# Designing a minibinder for the flagellar assembly factor FliW

The site on FliW, a flagellar assembly factor from Selenomonadaceae, poses a problem of mixed chemistry. It offers aromatic and aliphatic surfaces, acidic side chains around their margins, and a strand edge with backbone groups available for hydrogen bonding. A binder has to cover the greasy parts without burying polar groups that have no partner.

The target sequence is: MKKIDTTRFGCIDIDENKIIKFTEGIPAFETEHEFIIIPYGEETAFLFLQSVITPDLAFLMVNPFAFFADYEITINDDVMEALKIEKQEDLLIFSFLTVHDGDVKKTTANLLAPVIINQNNLQGVQLILENTDYTTHHKLVADKNTGDNK

Our starting point is a 67-residue minibinder: EFFVYKKIPGFEMYIYKKDGKLFIGARKKTKKVRKKFIKKLFELIKELLKQAKDDDDKDIDIVLKLQ

This is the structural model for those sequences.
């Protein structure tokens, strides 16, 4: 067990064997290489990715498949090899959220750059998808007049 | 060659290989499940916004940075 400081959760005890390594960091946060998943109670469709080193850095993430119909990603053999993905059960996939203008109804998910974690070896990457129409700002709730949240 | 992967709750995930590429997706079970997740998620975001209200930052993509 290791103690880490977090701004939101206080000083918490974490299992060092559950630390997720982002060898190249996360885009815009390239020096952050160690994160822990902090669940929100019994909820499994969304959770926090908390920096081990930086107490005030955490990302709210969702399971994009719980919120977006027909979401599908493609990864090439290079990414599979880099993450050492051997079994389908190895994969966890999440999307970062952004809340715009302090308005929950304007919350968007980054479907262009999912977070991919191999839960067996605890290696993670934020992968920017290529050749896709996905964007960084897919609304969770469709506007009434347009109705389109694809 | 579809595989269903159940690590993400509320959905059955599939993974298949085609033309040397790995495709990863999921089949939604019901709209009721999505609506329940959205409701719970918005409750959490409202609480996080209350904690960030003394910060003038209007975009919150890193909610816990706004202490």
């Amino acid at each position: 067990m290791k103690k880490i400081d977090t701004t939101r959760f206080g000083c918490i005890d974490i299992d060092e064997n559950k630390i997720i390594k982002f060898t190249e960091g996360i885009p815009a946060f390239e020096t952050e290489h160690e994160f822990i998943i902090i669940p929100y109670g019994e909820e499994t469709a969304f959770l926090f990715l908390q920096s081990v080193i930086t107490p005030d850095l955490a990302f709210l993430m969702v399971n994009p498949f719980a919120f977006f119909a027909d979401y599908e990603i493609t990864i090439n053999d290079d990414v599979m090899e880099a993450l050492k993905i051997e079994k389908q059960e190895d994969l966890l996939i999440f999307s970062f959220l952004t809340v715009h203008d302090g308005d929950v109804k304007k919350t968007t998910a980054n479907l262009l750059a999912p977070v991919i974690i191999n839960q067996n070896n605890l290696q993670g990457v934020q992968l920017i998808l290529e050749n896709t129409d996905y964007t960084t700002h897919h609304k969770l709730v469709a506007d009434k007049n347009t109705g389109d949240n694809k | 060659e579809f595989f269903v992967y159940k690590k993400i709750p509320g959905f059955e995930m599939y993974i298949y290989k085609k033309d040397g590429k790995l495709f990863i997706g999921a089949r939604k079970k019901t709209k009721k499940v999505r609506k329940k997740f959205i409701k719970k998620l918005f409750e959490l975001i409202k609480e996080l916004l209350k904690q960030a209200k003394d910060d003038d930052d209007k975009d919150i993509d890193i909610v816990l940075k706004l202490q």

This binder pairs its second strand with the target's I73 and I75, and lays its first helix across the target's F46, F48, L60 and F67. Every structure and outcome here reflects how a computer model sees the interface, and none comes from an experiment. Each candidate adds mutations to the running best and is compared with it. Mutations always refer to the binder.

1. We begin with F37K and L41W in the first helix. F37 rests on the target's E43, A45, A66 and F67, and L41 on its F46, F67 and L97. The candidate ranks worse, and the model cannot place it reliably. A charge and a bulky ring may both fit this hydrophobic patch poorly, though we cannot separate their effects.

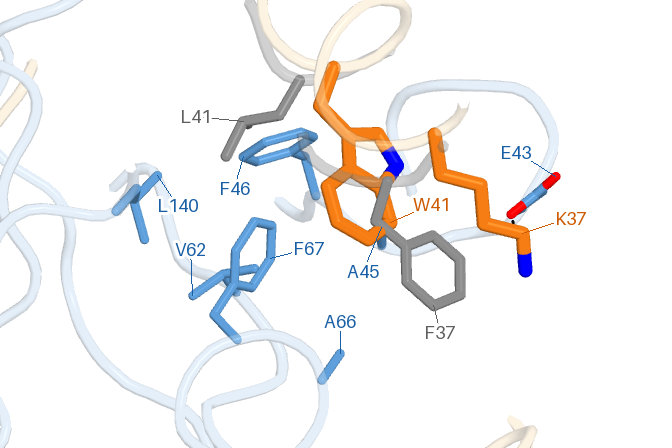
L41W and F37K near the target's F46, A66 and F67, with old side chains gray, new ones orange and target residues blue. Each close-up shows one of several predicted models, with close polar atoms joined by dashes; some don't hold up in repeat predictions, and the text doesn't count them.

2. Next come Y5R and K65N. Y5 grazes the target's Q88 and L91, and K65 its F29. The ranking hardly moves, so we keep the starting design. R5 finds no lasting partner, while N65 meets the target's T98. Probably neither old residue was contributing much.

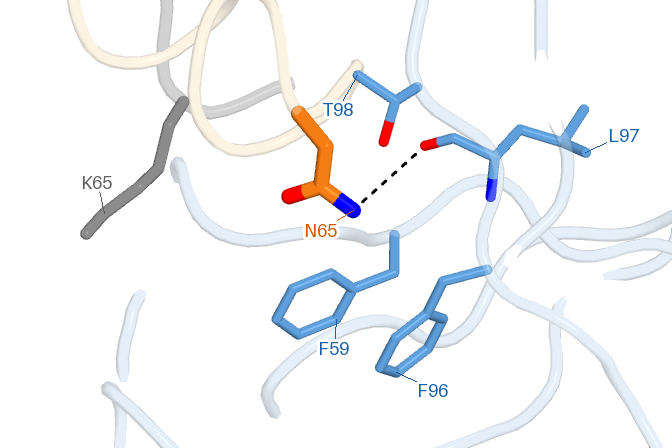
K65N near the target's F96 and T98, with the old binder laid onto the new pose.

3. V4Y, K29L and D59S change residues that have no consistent contact with the target. This candidate ranks better and becomes the running best. L29 now lies against the target's A66, F67 and A69, while Y4 brushes its Q88 and S59 its R8. Extending the hydrophobic cover with leucine is a plausible explanation, but the credit belongs to the set.

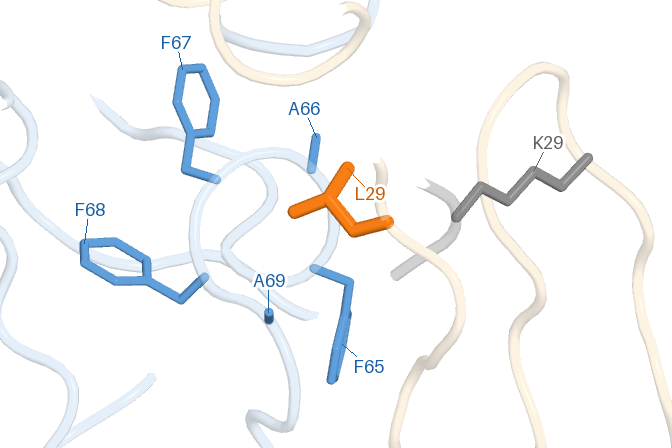
K29L beside the target's A66, F67 and A69, with the old binder laid onto the new pose.

4. Now take K6R and F23P. K6 has no regular partner, and F23, in the second strand, lies over the target's E72 and T74. The result ranks far worse, with no trustworthy pose. Proline lacks a backbone NH and distorts strands, so it may disrupt the segment that pairs with the target.

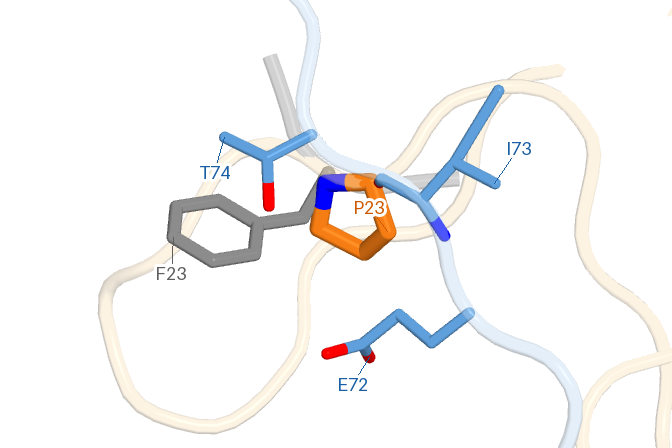
F23P near the target's E72, I73 and T74, with the variant laid onto the earlier design's pose.

5. F11V and Y16H alter the first strand, where F11 touches the target's F65 and A66, and Y16 skims its E72. The candidate ranks about level and is set aside. V11 keeps the same partners and H16 has no stable one, suggesting that position 11 can manage without a ring.

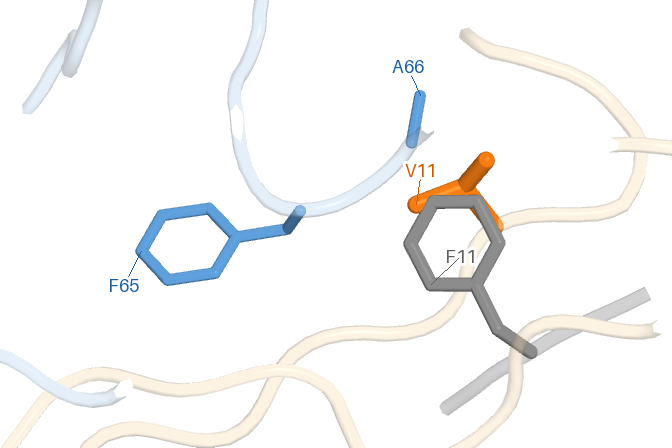
F11V beside the target's F65 and A66.

6. With A26S and F42V, we change an alanine against the target's F65 and a phenylalanine against its V104 and V141. The pair ranks worse. S26 keeps F65 and hydrogen-bonds to the backbone of the target's F68 and Y71, but V42 reaches only V104. The binder's L41 also loses the target's F67 and L97, and its K40 loses a salt bridge to E43. The added hydrogen bonds apparently fail to offset these losses.

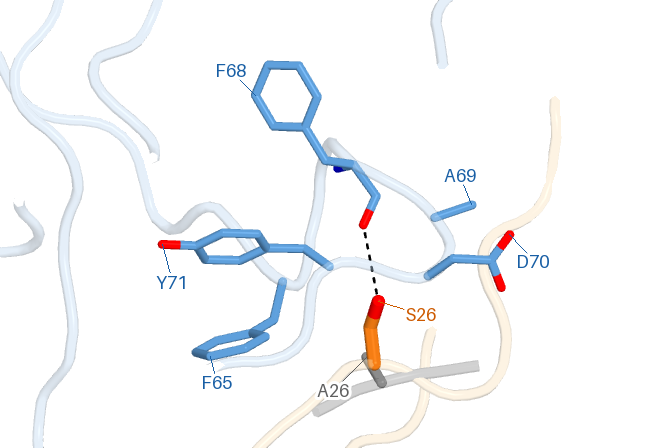
A26S among the target's F65, F68 and Y71.

7. F23V and I24F sit side by side in the pairing strand. F23 covers the target's E72 and T74. I24 nestles among its F65, I73, I75, L91 and I93, and hydrogen-bonds backbone to backbone with I73. This combination ranks worse. The backbone pairing survives, but V23 loses T74 and F24 loses F65, so the side chains probably match the surface less closely.

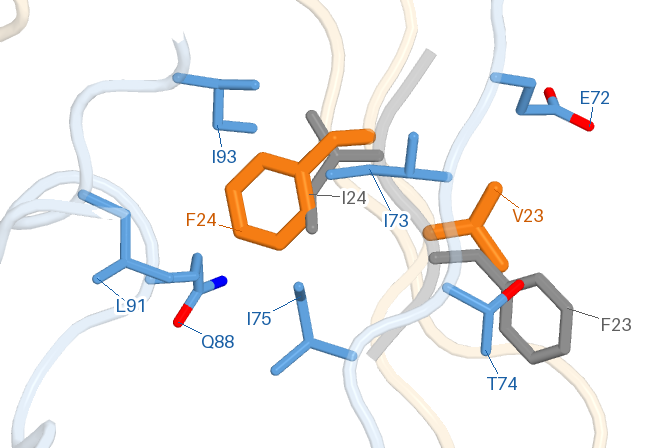
I24F and F23V near the target's E72, I73, T74 and I75.

8. We turn to R34Q, F37S and L41I, all at residues touching the target's F67. R34 also hydrogen-bonds to the backbone of the target's F67 and L140, F37 meets its A45 and A66, and L41 its F46 and L97. The candidate ranks worse, and its placement is uncertain. Shortening the arginine, removing the ring and reshaping the leucine could each loosen the fit.

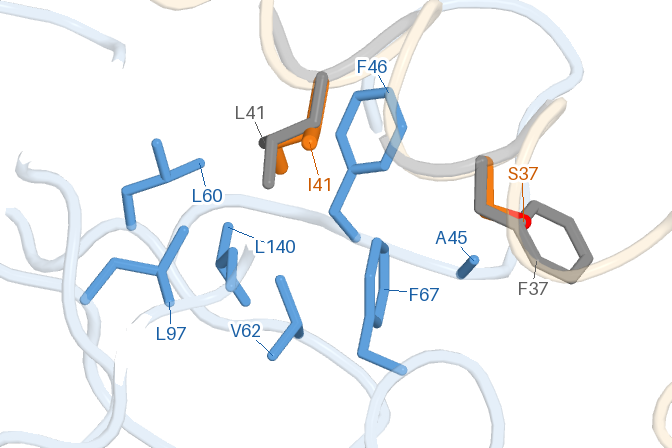
L41I and F37S near the target's A45, F46, F67 and L97.

9. Consider F37Y with I62D. F37 sits against the target's A45, A66 and F67, while I62 only brushes its D56 and A58. This one ranks worse and gives no dependable pose. The tyrosine hydroxyl may be awkward to bury, or the new aspartate may repel the target's D56.

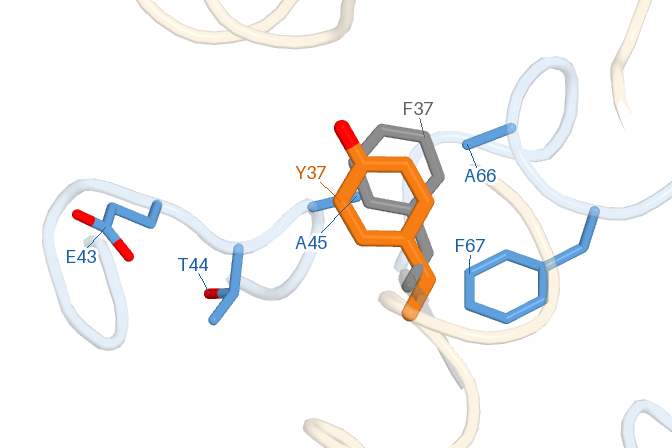
F37Y near the target's A45, A66 and F67.

10. The mutations here are K6Y and G25L. K6 has no settled contact, and G25 lightly touches the target's F65, Y71 and E72. The candidate ranks far worse, and no convincing complex emerges. Leucine may crowd the pairing strand or the binder's own fold, although a contribution from Y6 cannot be excluded.

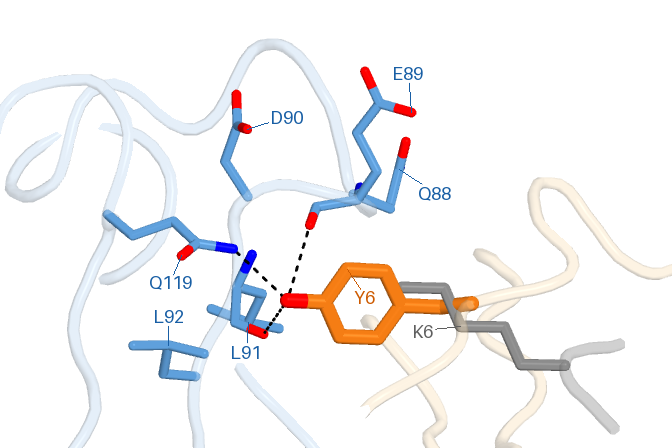
K6Y near the target's Q88, E89 and L91.

11. L29M and L41K replace leucines flanking the target's F67. L29 also meets the target's A66 and A69, and L41 its F46 and L97. Together they rank far worse, leaving the pose unresolved. Methionine is a mild substitution, so the likelier cause is the cost of burying lysine's charge among hydrophobic residues.

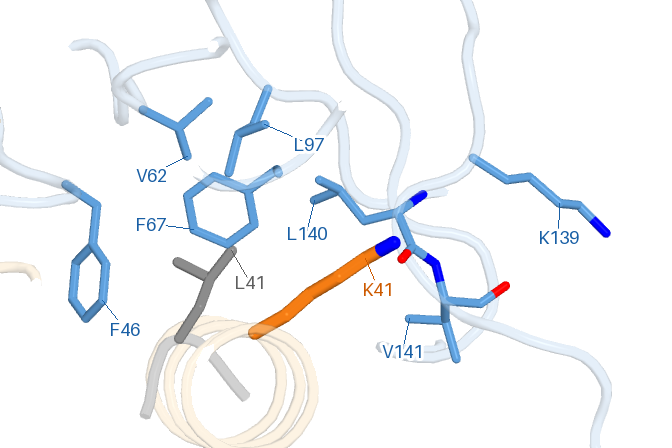
L41K near the target's F46, F67 and L97, with the variant laid onto the earlier design's pose.

12. Now we try A26V and L44F. A26 touches the target's F65, and L44 lies among its Y40, F46, F48 and L60. The candidate ranks far better and becomes the running best. V26 keeps F65 and adds the target's A69, while F44 brings a ring to the same largely aromatic neighbors. Both plausibly fill space with compatible nonpolar surface, though neither is tested alone.

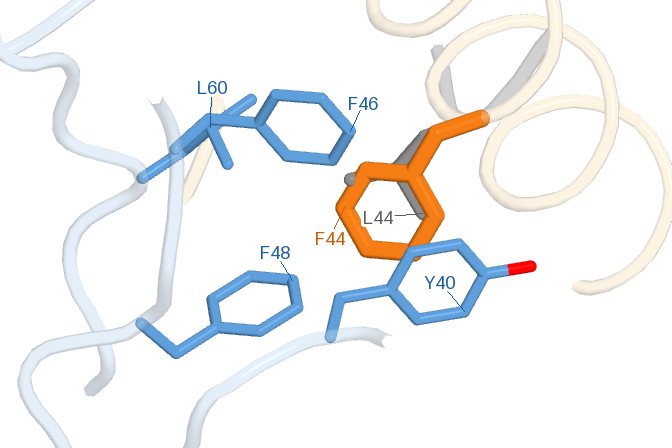
L44F among the target's Y40, F46, F48 and L60.

13. F2Y, V26E and L66R follow. F2 grazes the target's Q119, V26 rests on its F65 and A69, and L66 skims its L57 and A58. The result ranks far worse. Y2 meets the target's E89, and R66 touches its F59 and forms a backbone hydrogen bond to T98. E26 pairs with the backbone of the target's Y71 but loses A69 and places a charge beside F65. As with serine, a polar residue at 26 may be costly, though other mutations accompany both.

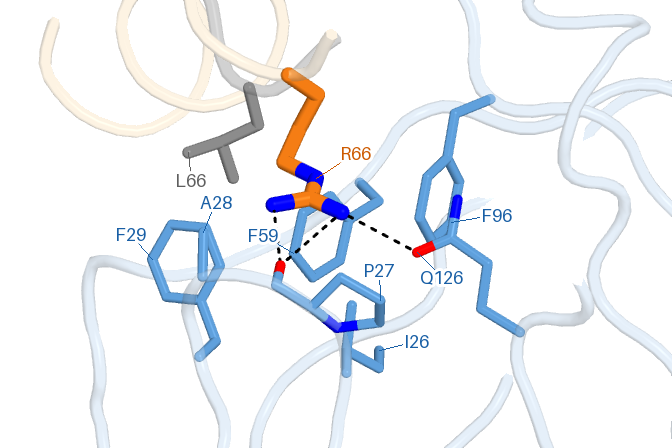
L66R near the target's F29, F59 and F96.

14. In L49Q and I62K, we replace a leucine touching the target's G102 and an isoleucine that now lacks a regular partner. This pair ranks better and is carried forward. Q49 hydrogen-bonds to the backbone of G102, and K62 forms a salt bridge with the target's D56. The binder's Y4 also gains a hydrogen bond to the target's N63. Polar groups seem useful at these margins, and lysine's pairing with D56 fits the repulsion we suspected for aspartate.

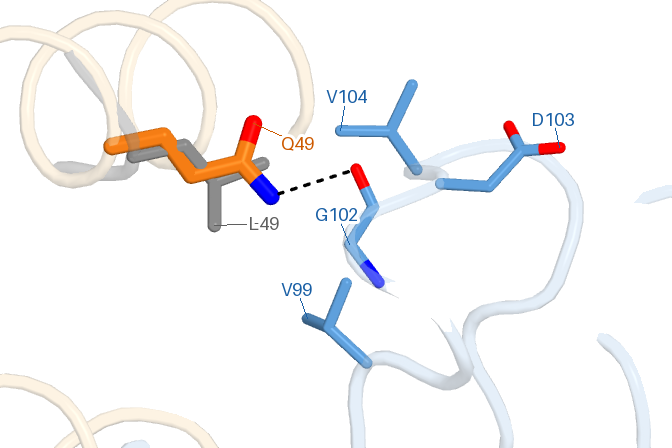
L49Q beside the target's V99, G102 and V104.

15. K17E, F37N and K65N come together. K17 lightly contacts the target's M80 and Q88, F37 covers its A45, A66 and F67, and K65 has no persistent partner. The candidate ranks far worse and cannot be placed with confidence. K65N appeared earlier in a neutral pair, so suspicion falls on the lost ring at 37 or the reversed charge at 17.

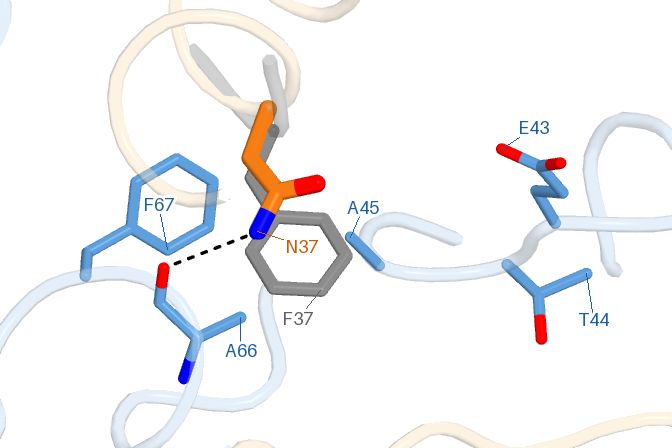
F37N near the target's A45, A66 and F67.

16. Next are I8Y and V63I. I8 has no sustained contact, and V63 touches the target's A58. Their combination ranks far worse. Y8 just reaches the target's N63, and I63 its R8. The binder's Y4 loses both N63 and L92 on the target, so the larger tyrosine at 8 may displace it, though that link is uncertain.

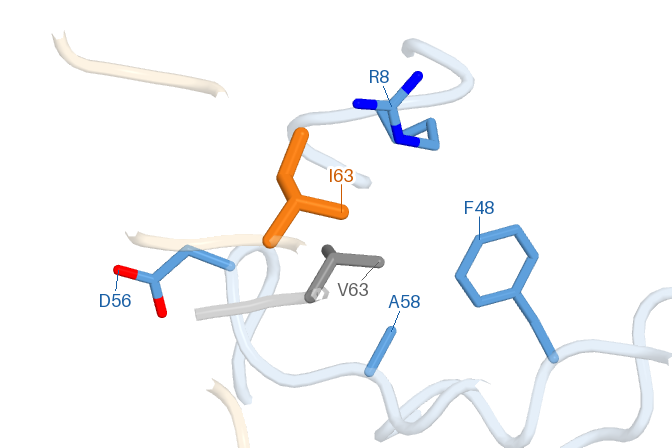
V63I near the target's R8, F48 and A58.

17. Take K58P and L66P. K58, in the second helix, has no fixed partner, while L66 lies against the target's F29 and F59. The candidate ranks far worse. P58 remains unengaged, P66 keeps only F59, and the binder's Y4 again loses the target's N63 and L92. Proline may disturb the helix, with the lost hydrophobic contact adding to the cost.

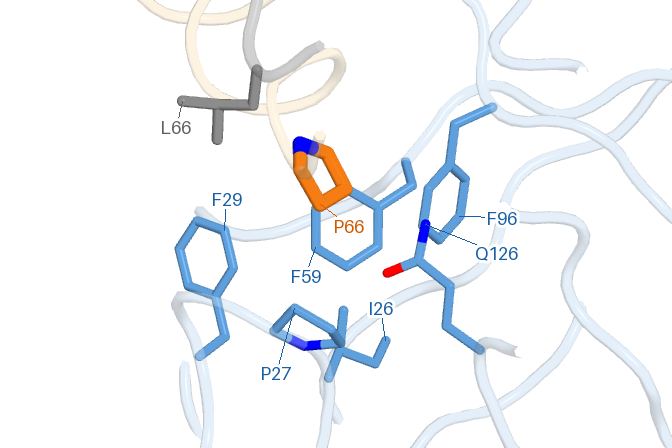
L66P near the target's F29 and F59, with the old binder laid onto the new pose.

The best design overall is candidate 14, which carries V4Y, A26V, K29L, L44F, L49Q, D59S and I62K. It ranks far better than the start, and its predicted interface is confident.

Its sequence is: EFFYYKKIPGFEMYIYKKDGKLFIGVRKLTKKVRKKFIKKLFEFIKELQKQAKDDDDKSIDKVLKLQ

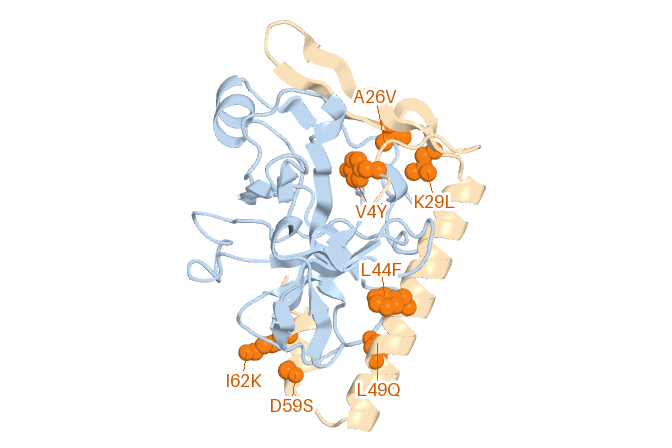
The whole final complex, with the target pale blue, the binder pale orange and side chains that differ from the start as orange spheres.

So what does FliW want? The predictions favor a strand paired with the target's I73 and I75, keeping the binder's F23, I24 and G25, with a small hydrophobic residue such as valine at 26 against the target's F65. Around the target's F67, they favor the binder's L29, R34, F37 and L41. Farther along the helix, they favor phenylalanine at 42 beside the target's V104 and at 44 in its aromatic cluster.

At the margins, the preferred design uses polar groups with definite partners: the binder's Y4 with the target's N63, Q49 with the backbone of G102, and K62 with D56. Since mutations always arrive in groups, these individual preferences remain inferences. The predictions argue against polar or charged residues on the hydrophobic patches, proline in the pairing strand or second helix, and extra hydrogen bonds gained at the expense of close nonpolar packing.